# Antibody variants against acireductone dioxygenase

The target is the Fe(2+)-requiring acireductone dioxygenase of Ridgeia piscesae.

Target sequence: MVRAWYLEPTGDNDLSVSVPGDEQLLNQEEVTTTTGVRIYHITISRNPNDPVLHKLKQDIGIRYEDVIVIKEGKPEYRNQVRVFGTEHLHPDDEIRWLETGVTYYDVRTLDDGWVRLELSKGDLIVLPAGLYHRLVLAPGKTYLKMRRYFASESRWAGHRRPADDHPARRKYLAAMGPEVAVEGMRTDHAYRRLH

Starting Fv, numbered sequentially along each chain (H: heavy, L: light; target residues have no prefix): VH: QVQLVQSGAEVKKPGSSVKVSCKASGGSSSRRSISWVRQAPGQGLEWMGGIIINIGIANYAQKFQGRVTITADESTSTAYMELSSLRSEDTAVYYCARRSSPWERYGLGVWGQGTTVTVSS VL: QSVLTQPPSVSEAPRQRVTISCSGSSSILEKHPVNWYQQLPGKAPKLLIYYDNKRASGVSDRFSGSKSGTSASLAISGLQSEDEADYYCAATEIRGYPSVFGGGTQLTVL

Every structure and outcome here is computed, so each verdict rests on a prediction rather than an assay.

## H:p.Tyr106Arg and L:p.Tyr51Ser

Together, H:p.Tyr106Arg and L:p.Tyr51Ser are predicted to be very harmful. In the parent, H:Tyr106 in CDR-H3 hydrogen-bonds to Tyr6 and Glu30, while L:Tyr51 in CDR-L2 lies against Glu30. The variant has no reliable pose to inspect, but removing both rings around that glutamate may cost more than a positive charge can repay.

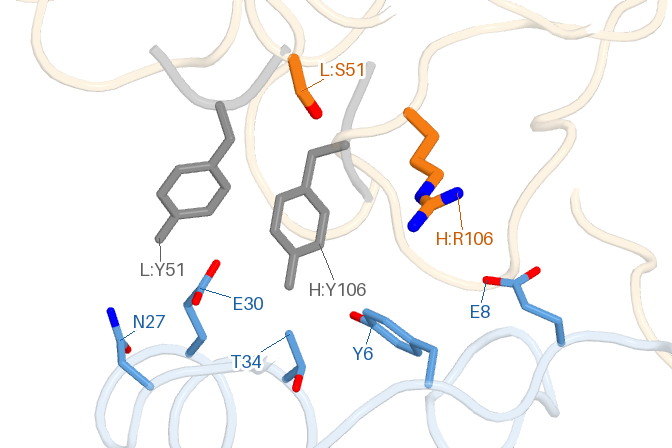
H:p.Tyr106Arg and L:p.Tyr51Ser near Tyr6 and Glu30, with old side chains gray, new ones orange and target residues blue. Dashes in these pictures mark polar contacts in a single prediction; the description keeps to bonds found in a majority of the models.

## H:p.Ile52Asp and L:p.Ser99Arg

With H:p.Ile52Asp and L:p.Ser99Arg, the modelled interface deteriorates sharply, leaving no trustworthy pose. H:Ile52 in CDR-H2 rests on Leu110 and Asp111, whereas L:Ser99 in CDR-L3 only grazes Met185. The aspartate is my likelier suspect, since it would trade hydrophobic packing for a negative charge beside Asp111.

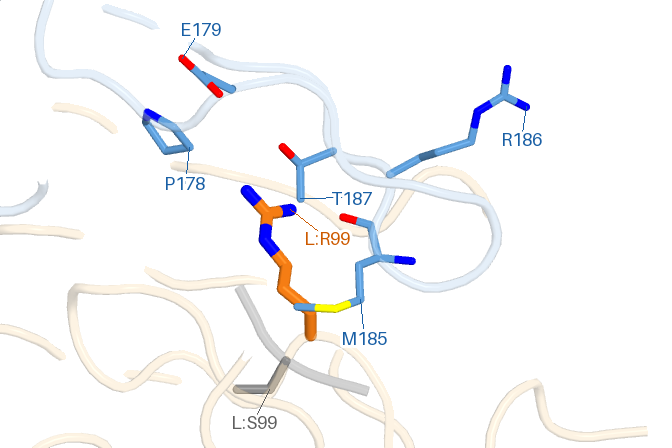
L:p.Ser99Arg laid onto the parent's pose, near Glu179, Met185 and Arg186.

## H:p.Arg32Asn and H:p.Ile57Arg

The pair H:p.Arg32Asn and H:p.Ile57Arg is expected to reduce affinity greatly. H:Arg32 in CDR-H1 only brushes Asp111, and H:Ile57 in CDR-H2 sits lightly by Leu173, Pro178 and Ala190. Such faint contacts do not explain the result, and the variant cannot be placed with confidence.

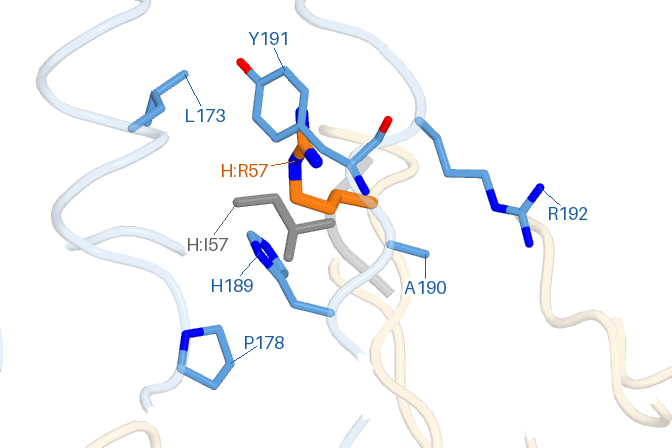
H:p.Ile57Arg laid onto the parent's pose, near Leu173, Pro178 and Ala190.

## H:p.Tyr106Val and L:p.Arg95Phe

Combining H:p.Tyr106Val with L:p.Arg95Phe makes the modelled interaction much weaker, again without a credible pose. The parent's L:Arg95 in CDR-L3 contacts Thr33 and Met176, hydrogen-bonds to the backbone from Ala175 to Gly177, and forms a salt bridge with Glu179. Phenylalanine cannot supply those polar interactions, nor can valine replace the bonds of H:Tyr106.

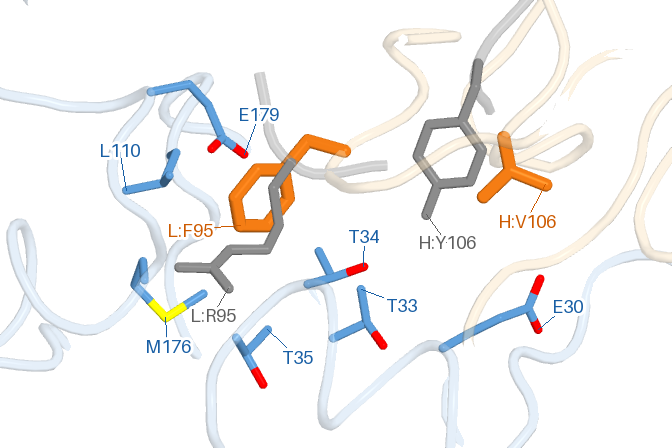
L:p.Arg95Phe and H:p.Tyr106Val near Glu30, Thr33, Met176 and Glu179.

## H:p.Ser100Arg and H:p.Pro102Ser

In CDR-H3, H:p.Ser100Arg and H:p.Pro102Ser are predicted to boost binding. H:Pro102 simply lay against Tyr6 and Pro9. Serine keeps the Tyr6 contact and adds hydrogen bonds to Glu8 and the Leu7 backbone, plausibly because it has the hydroxyl and backbone NH that proline lacks. Neither residue at H:100 makes a lasting target contact, though an indirect contribution remains possible. This variant becomes the parent.

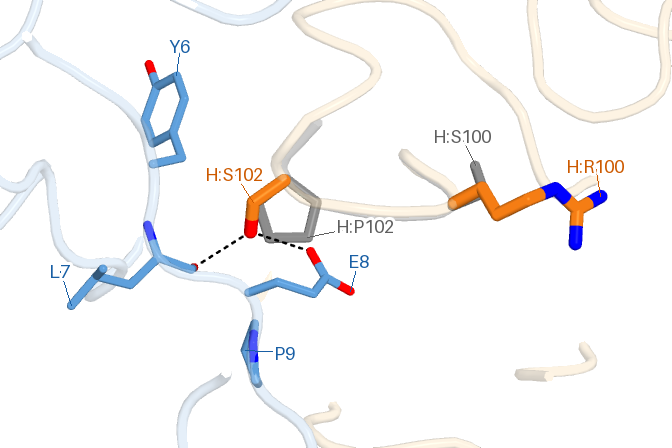
H:p.Pro102Ser and H:p.Ser100Arg beside Tyr6, Leu7, Glu8 and Pro9.

## H:p.Ser101Thr, H:p.Trp103Arg and L:p.Tyr51His

The combination of H:p.Ser101Thr, H:p.Trp103Arg and L:p.Tyr51His is predicted to diminish binding severely. H:Trp103 spreads its ring over Tyr6, Ser18, Pro20 and Gln24. Arginine retains the bond to the Tyr6 backbone and engages Glu8, but of those four packing partners keeps only Pro20. Histidine gives up the hydrogen bond from L:Tyr51 to Glu30, while H:101 stays marginal. Lost aromatic coverage is a reasonable explanation.

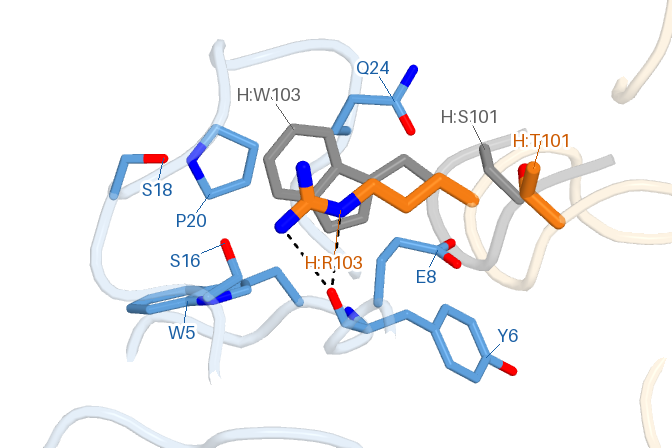
H:p.Trp103Arg and H:p.Ser101Thr near Tyr6, Glu8, Pro20 and Gln24.

## H:p.Tyr106Asn and L:p.Glu93Ile

The variant carrying H:p.Tyr106Asn and L:p.Glu93Ile is predicted to be harmful. Isoleucine removes a negative charge in CDR-L3 close to Glu179, which ought to be welcome. However, H:Asn106 holds neither Tyr6 nor Glu30, and the pose shifts. Asparagine is probably too short to stand in for tyrosine.

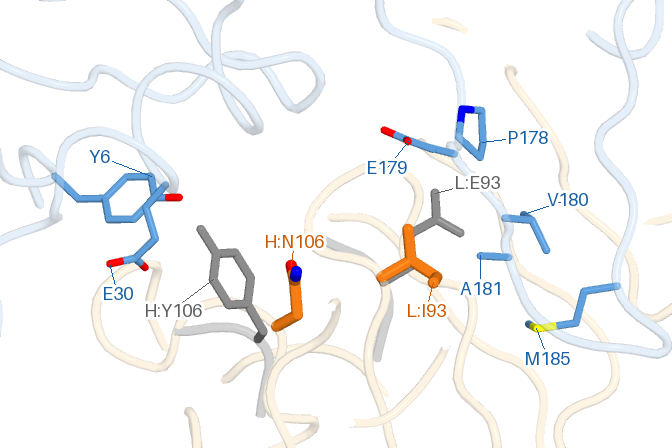
L:p.Glu93Ile and H:p.Tyr106Asn with Tyr6, Glu30 and Glu179.

## H:p.Asn59Met and H:p.Arg105Met

Introducing H:p.Asn59Met and H:p.Arg105Met is predicted to be harmless, with no clear gain, so the parent stays. H:Arg105 in CDR-H3 forms a salt bridge with Glu30 and hydrogen-bonds to the Glu23 and Gln24 backbone. Methionine forfeits those bonds but lies against Tyr6 and Gln24, while H:59 in CDR-H2 exchanges Thr187 for Pro178. The salt bridge seems dispensable here, unless the new packing compensates.

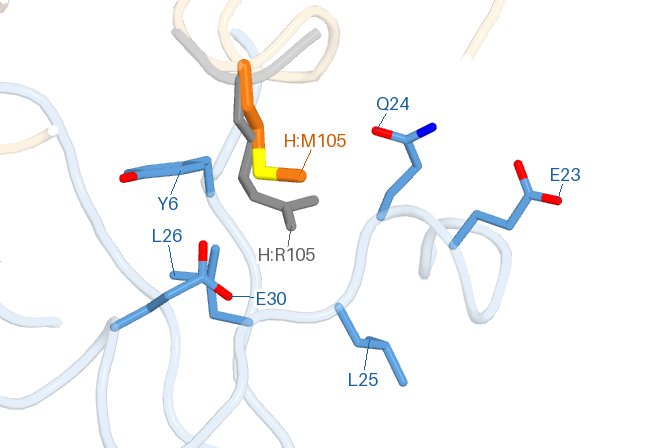
H:p.Arg105Met beside Tyr6, Gln24, Leu26 and Glu30.

## H:p.Ser102Lys and L:p.Thr92Ile

With H:p.Ser102Lys and L:p.Thr92Ile, the modelled interaction gets weaker. Lysine reaches Asp111 for a salt bridge but loses serine's bond to the Leu7 backbone and its side-chain bond to Glu8. In CDR-L3, isoleucine drops only a faint touch on Met185. Serine's short-range bonds may suit this site better than an extra ion pair.

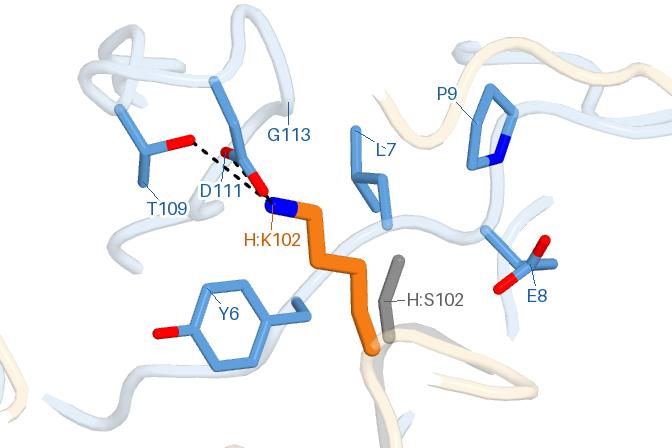
H:p.Ser102Lys near Leu7, Glu8 and Asp111.

## H:p.Ser102Asp, L:p.Tyr51Arg and L:p.Glu93Ser

The mutations H:p.Ser102Asp, L:p.Tyr51Arg and L:p.Glu93Ser are together expected to reduce affinity. The light-chain contacts look attractive: L:Arg51 forms a salt bridge with Glu30, and L:Ser93 replaces repulsion from Glu179 with a hydrogen bond. But H:Asp102 loses the same two bonds as lysine and puts a negative charge beside Glu8, while H:Arg105 lets go of Glu23, Gln24 and Leu26. These losses may outweigh the gains.

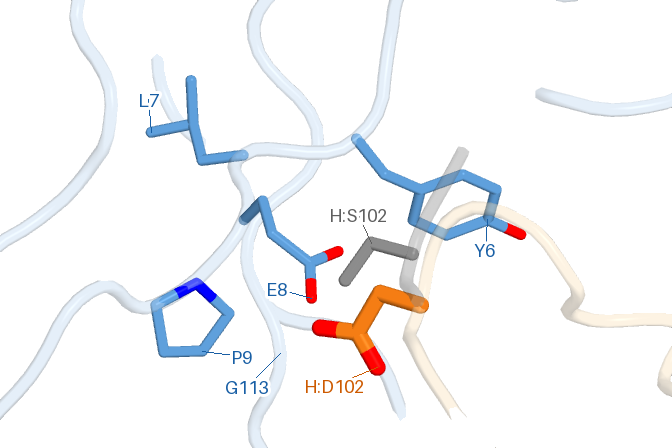
H:p.Ser102Asp beside Tyr6, Leu7 and Glu8.

## H:p.Ser28Glu, H:p.Arg32Lys and L:p.Tyr97Asn

After H:p.Ser28Glu, H:p.Arg32Lys and L:p.Tyr97Asn, predicted binding is essentially unchanged, and the parent is kept. The pose shifts. In CDR-H1, H:Glu28 keeps serine's contact with Pro9 but approaches the like charge of Glu8, and H:32 trades Pro9 for a slight touch on Asp111. In CDR-L3, the hydrogen bond from L:Tyr97 to Asp111 disappears. The contacts do not explain why all this costs so little.

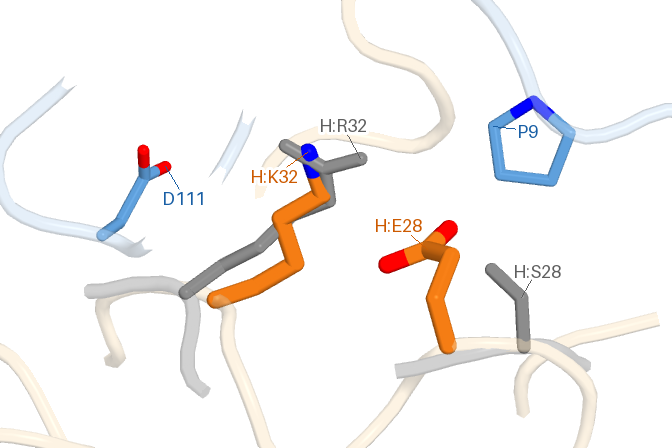
H:p.Ser28Glu and H:p.Arg32Lys near Pro9 and Asp111, with the parent laid onto the new pose.

## H:p.Arg105Pro and L:p.His32Tyr

When H:p.Arg105Pro accompanies L:p.His32Tyr, the modelled interface deteriorates badly. Of arginine's many partners, proline keeps only Tyr6. In CDR-L1, L:Tyr32 preserves histidine's contact with Met185 and adds Val182. Since methionine was tolerated at H:105, I would suspect proline's short reach or rigid backbone more than the missing charge.

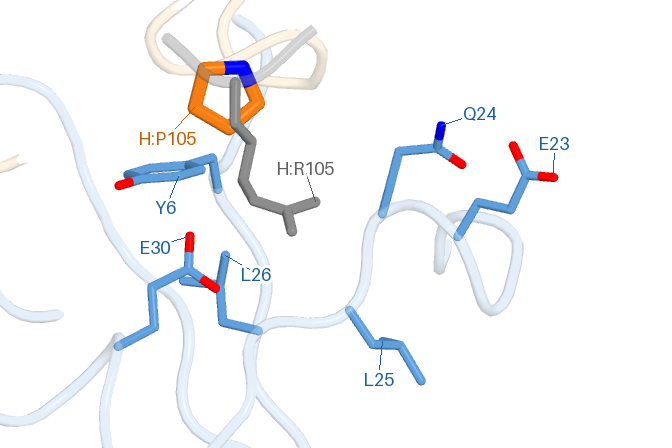
H:p.Arg105Pro near Tyr6, Gln24, Leu26 and Glu30.

## H:p.Ser30Gly and H:p.Ile57Met

The pairing of H:p.Ser30Gly and H:p.Ile57Met is expected to enhance affinity. H:Ile57 packed only against Tyr191, whereas methionine also reaches Gly177 and His189. A flexible, uncharged chain may fit this surface better than branched isoleucine or the arginine tried earlier. H:30 in CDR-H1 has no persistent target contact either way, although glycine could alter the loop. Both mutations pass into the new parent.

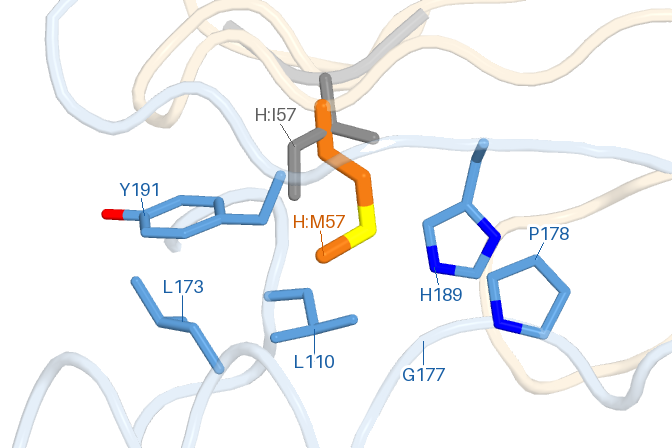
H:p.Ile57Met among Gly177, His189 and Tyr191.

## H:p.Ser102Gly and H:p.Tyr106Phe

Together, H:p.Ser102Gly and H:p.Tyr106Phe are predicted to diminish binding drastically, and no dependable pose emerges. Each removes a hydroxyl: that of H:Ser102 serves the Leu7–Glu8 stretch, and that of H:Tyr106 serves Tyr6 and Glu30. This suggests that at least one of them matters, though glycine may also loosen CDR-H3.

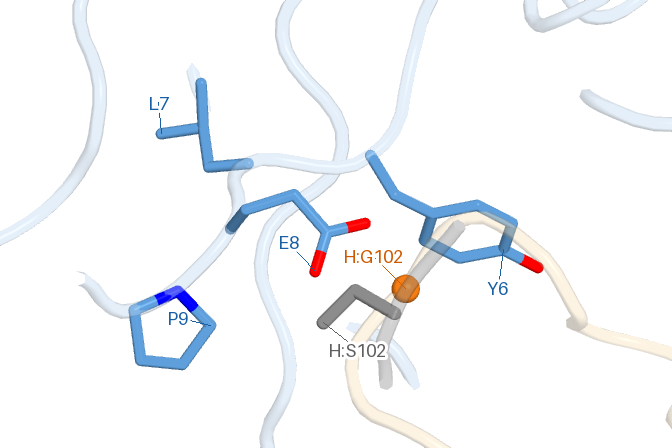
H:p.Ser102Gly beside Tyr6, Leu7 and Glu8.

## H:p.Arg105Gln, L:p.Tyr97Phe and L:p.Pro98Ala

The set H:p.Arg105Gln, L:p.Tyr97Phe and L:p.Pro98Ala is predicted to be strongly harmful. Glutamine stays against Tyr6 and Leu26 but releases Glu23 and Glu30. In CDR-L3, phenylalanine loses Asp111, and alanine gives up most of proline's packing on Pro178 and Thr187. Earlier variants tolerated losing the H:Arg105 salt bridge or the L:Tyr97 hydrogen bond, so the cause may be L:Ala98 or the accumulated losses.

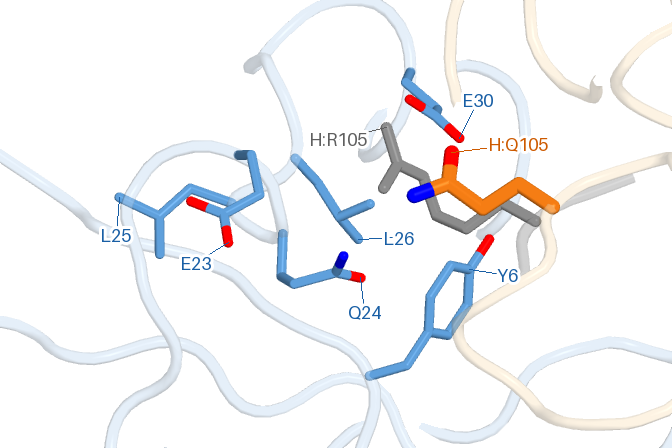
H:p.Arg105Gln near Tyr6, Glu23, Leu26 and Glu30.

## H:p.Ile55Val, H:p.Tyr106Asp and L:p.Ser99Thr

The modelled interaction gets weaker with H:p.Ile55Val, H:p.Tyr106Asp and L:p.Ser99Thr. In CDR-H2, the shorter H:Val55 keeps Leu173 but no longer reaches Leu110. H:Asp106 loses Tyr6 and Glu30, and its charge is a poor match for that glutamate. L:99 stays clear of the target, so the heavy-chain mutations are the likelier causes.

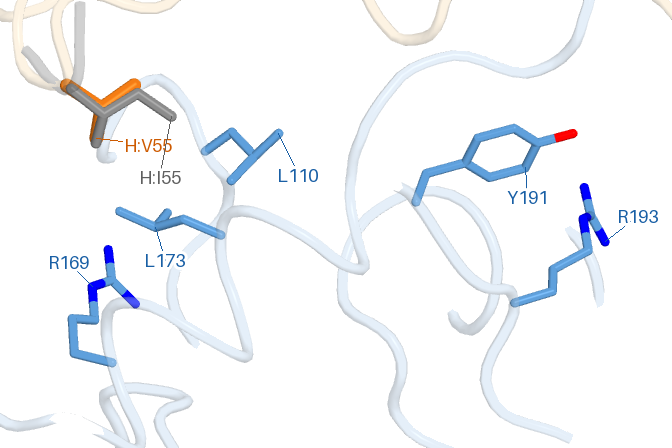
H:p.Ile55Val near Leu110 and Leu173.

## H:p.Arg32Lys, H:p.Ile34Leu and L:p.His32Tyr

With H:p.Arg32Lys, H:p.Ile34Leu and L:p.His32Tyr, the modelled interface improves, and all three are kept. H:Arg32 only skimmed Pro9 and Asp111, but lysine makes a backbone hydrogen bond with Asp111 and a salt bridge with Asp112. Neighbouring H:Arg31 now pairs with Asp111 too. H:34 stays off the target, and L:Tyr32 exchanges Met185 for a light touch on Glu179.

The lysine and tyrosine each appeared earlier in variants that brought no gain. Context evidently matters, and H:Leu34 may help position CDR-H1 against the two aspartates.

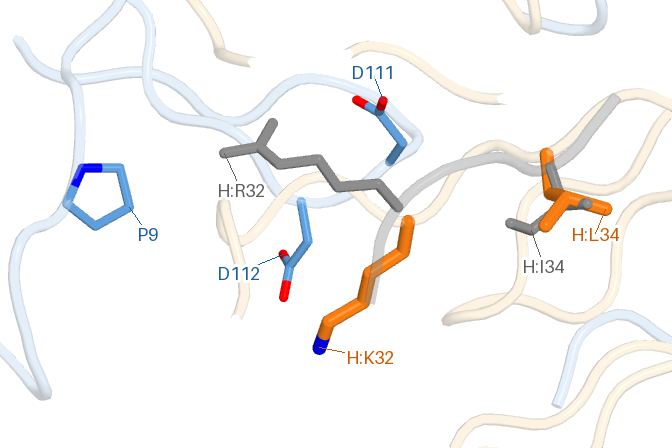
H:p.Arg32Lys and H:p.Ile34Leu near Pro9, Asp111 and Asp112.

## The resulting design

This last variant is the best overall, with a confidently modelled interface and much stronger predicted binding than the start. It carries H:p.Ser30Gly, H:p.Arg32Lys, H:p.Ile34Leu, H:p.Ile57Met, H:p.Ser100Arg, H:p.Pro102Ser and L:p.His32Tyr.

Final sequence: VH: QVQLVQSGAEVKKPGSSVKVSCKASGGSSGRKSLSWVRQAPGQGLEWMGGIIINIGMANYAQKFQGRVTITADESTSTAYMELSSLRSEDTAVYYCARRRSSWERYGLGVWGQGTTVTVSS VL: QSVLTQPPSVSEAPRQRVTISCSGSSSILEKYPVNWYQQLPGKAPKLLIYYDNKRASGVSDRFSGSKSGTSASLAISGLQSEDEADYYCAATEIRGYPSVFGGGTQLTVL

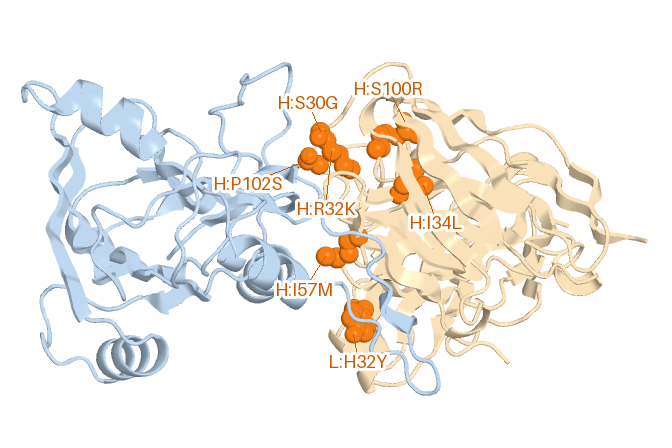
The whole final complex, with the target pale blue, the binder pale orange and side chains that differ from the start as orange spheres.

## What this target wants from a binder

No mutation was tested alone, so these preferences are inferences. Around Tyr6, Glu8 and Glu30, the predictions favor a small hydrogen-bonding serine at H:102, a broad tryptophan at H:103, and tyrosines at H:106 and L:51. Every variant replacing one of these four fares worse. H:105 appears to want a long side chain, either arginine or methionine.

Elsewhere, the predictions favor positive charge at H:31 and H:32 for Asp111 and Asp112, and at L:95 for Glu179. They also favor hydrophobic packing: isoleucines at H:52 and H:55 against Leu110, methionine at H:57 against Gly177 and Tyr191, and proline at L:98 against Pro178.

They argue against aspartate at H:52, H:102 or H:106, each near a target carboxylate, and against proline at H:105. Nor do they reward positive charge indiscriminately: on this acidic surface, a new salt bridge seems a poor trade for a well-seated ring or hydroxyl.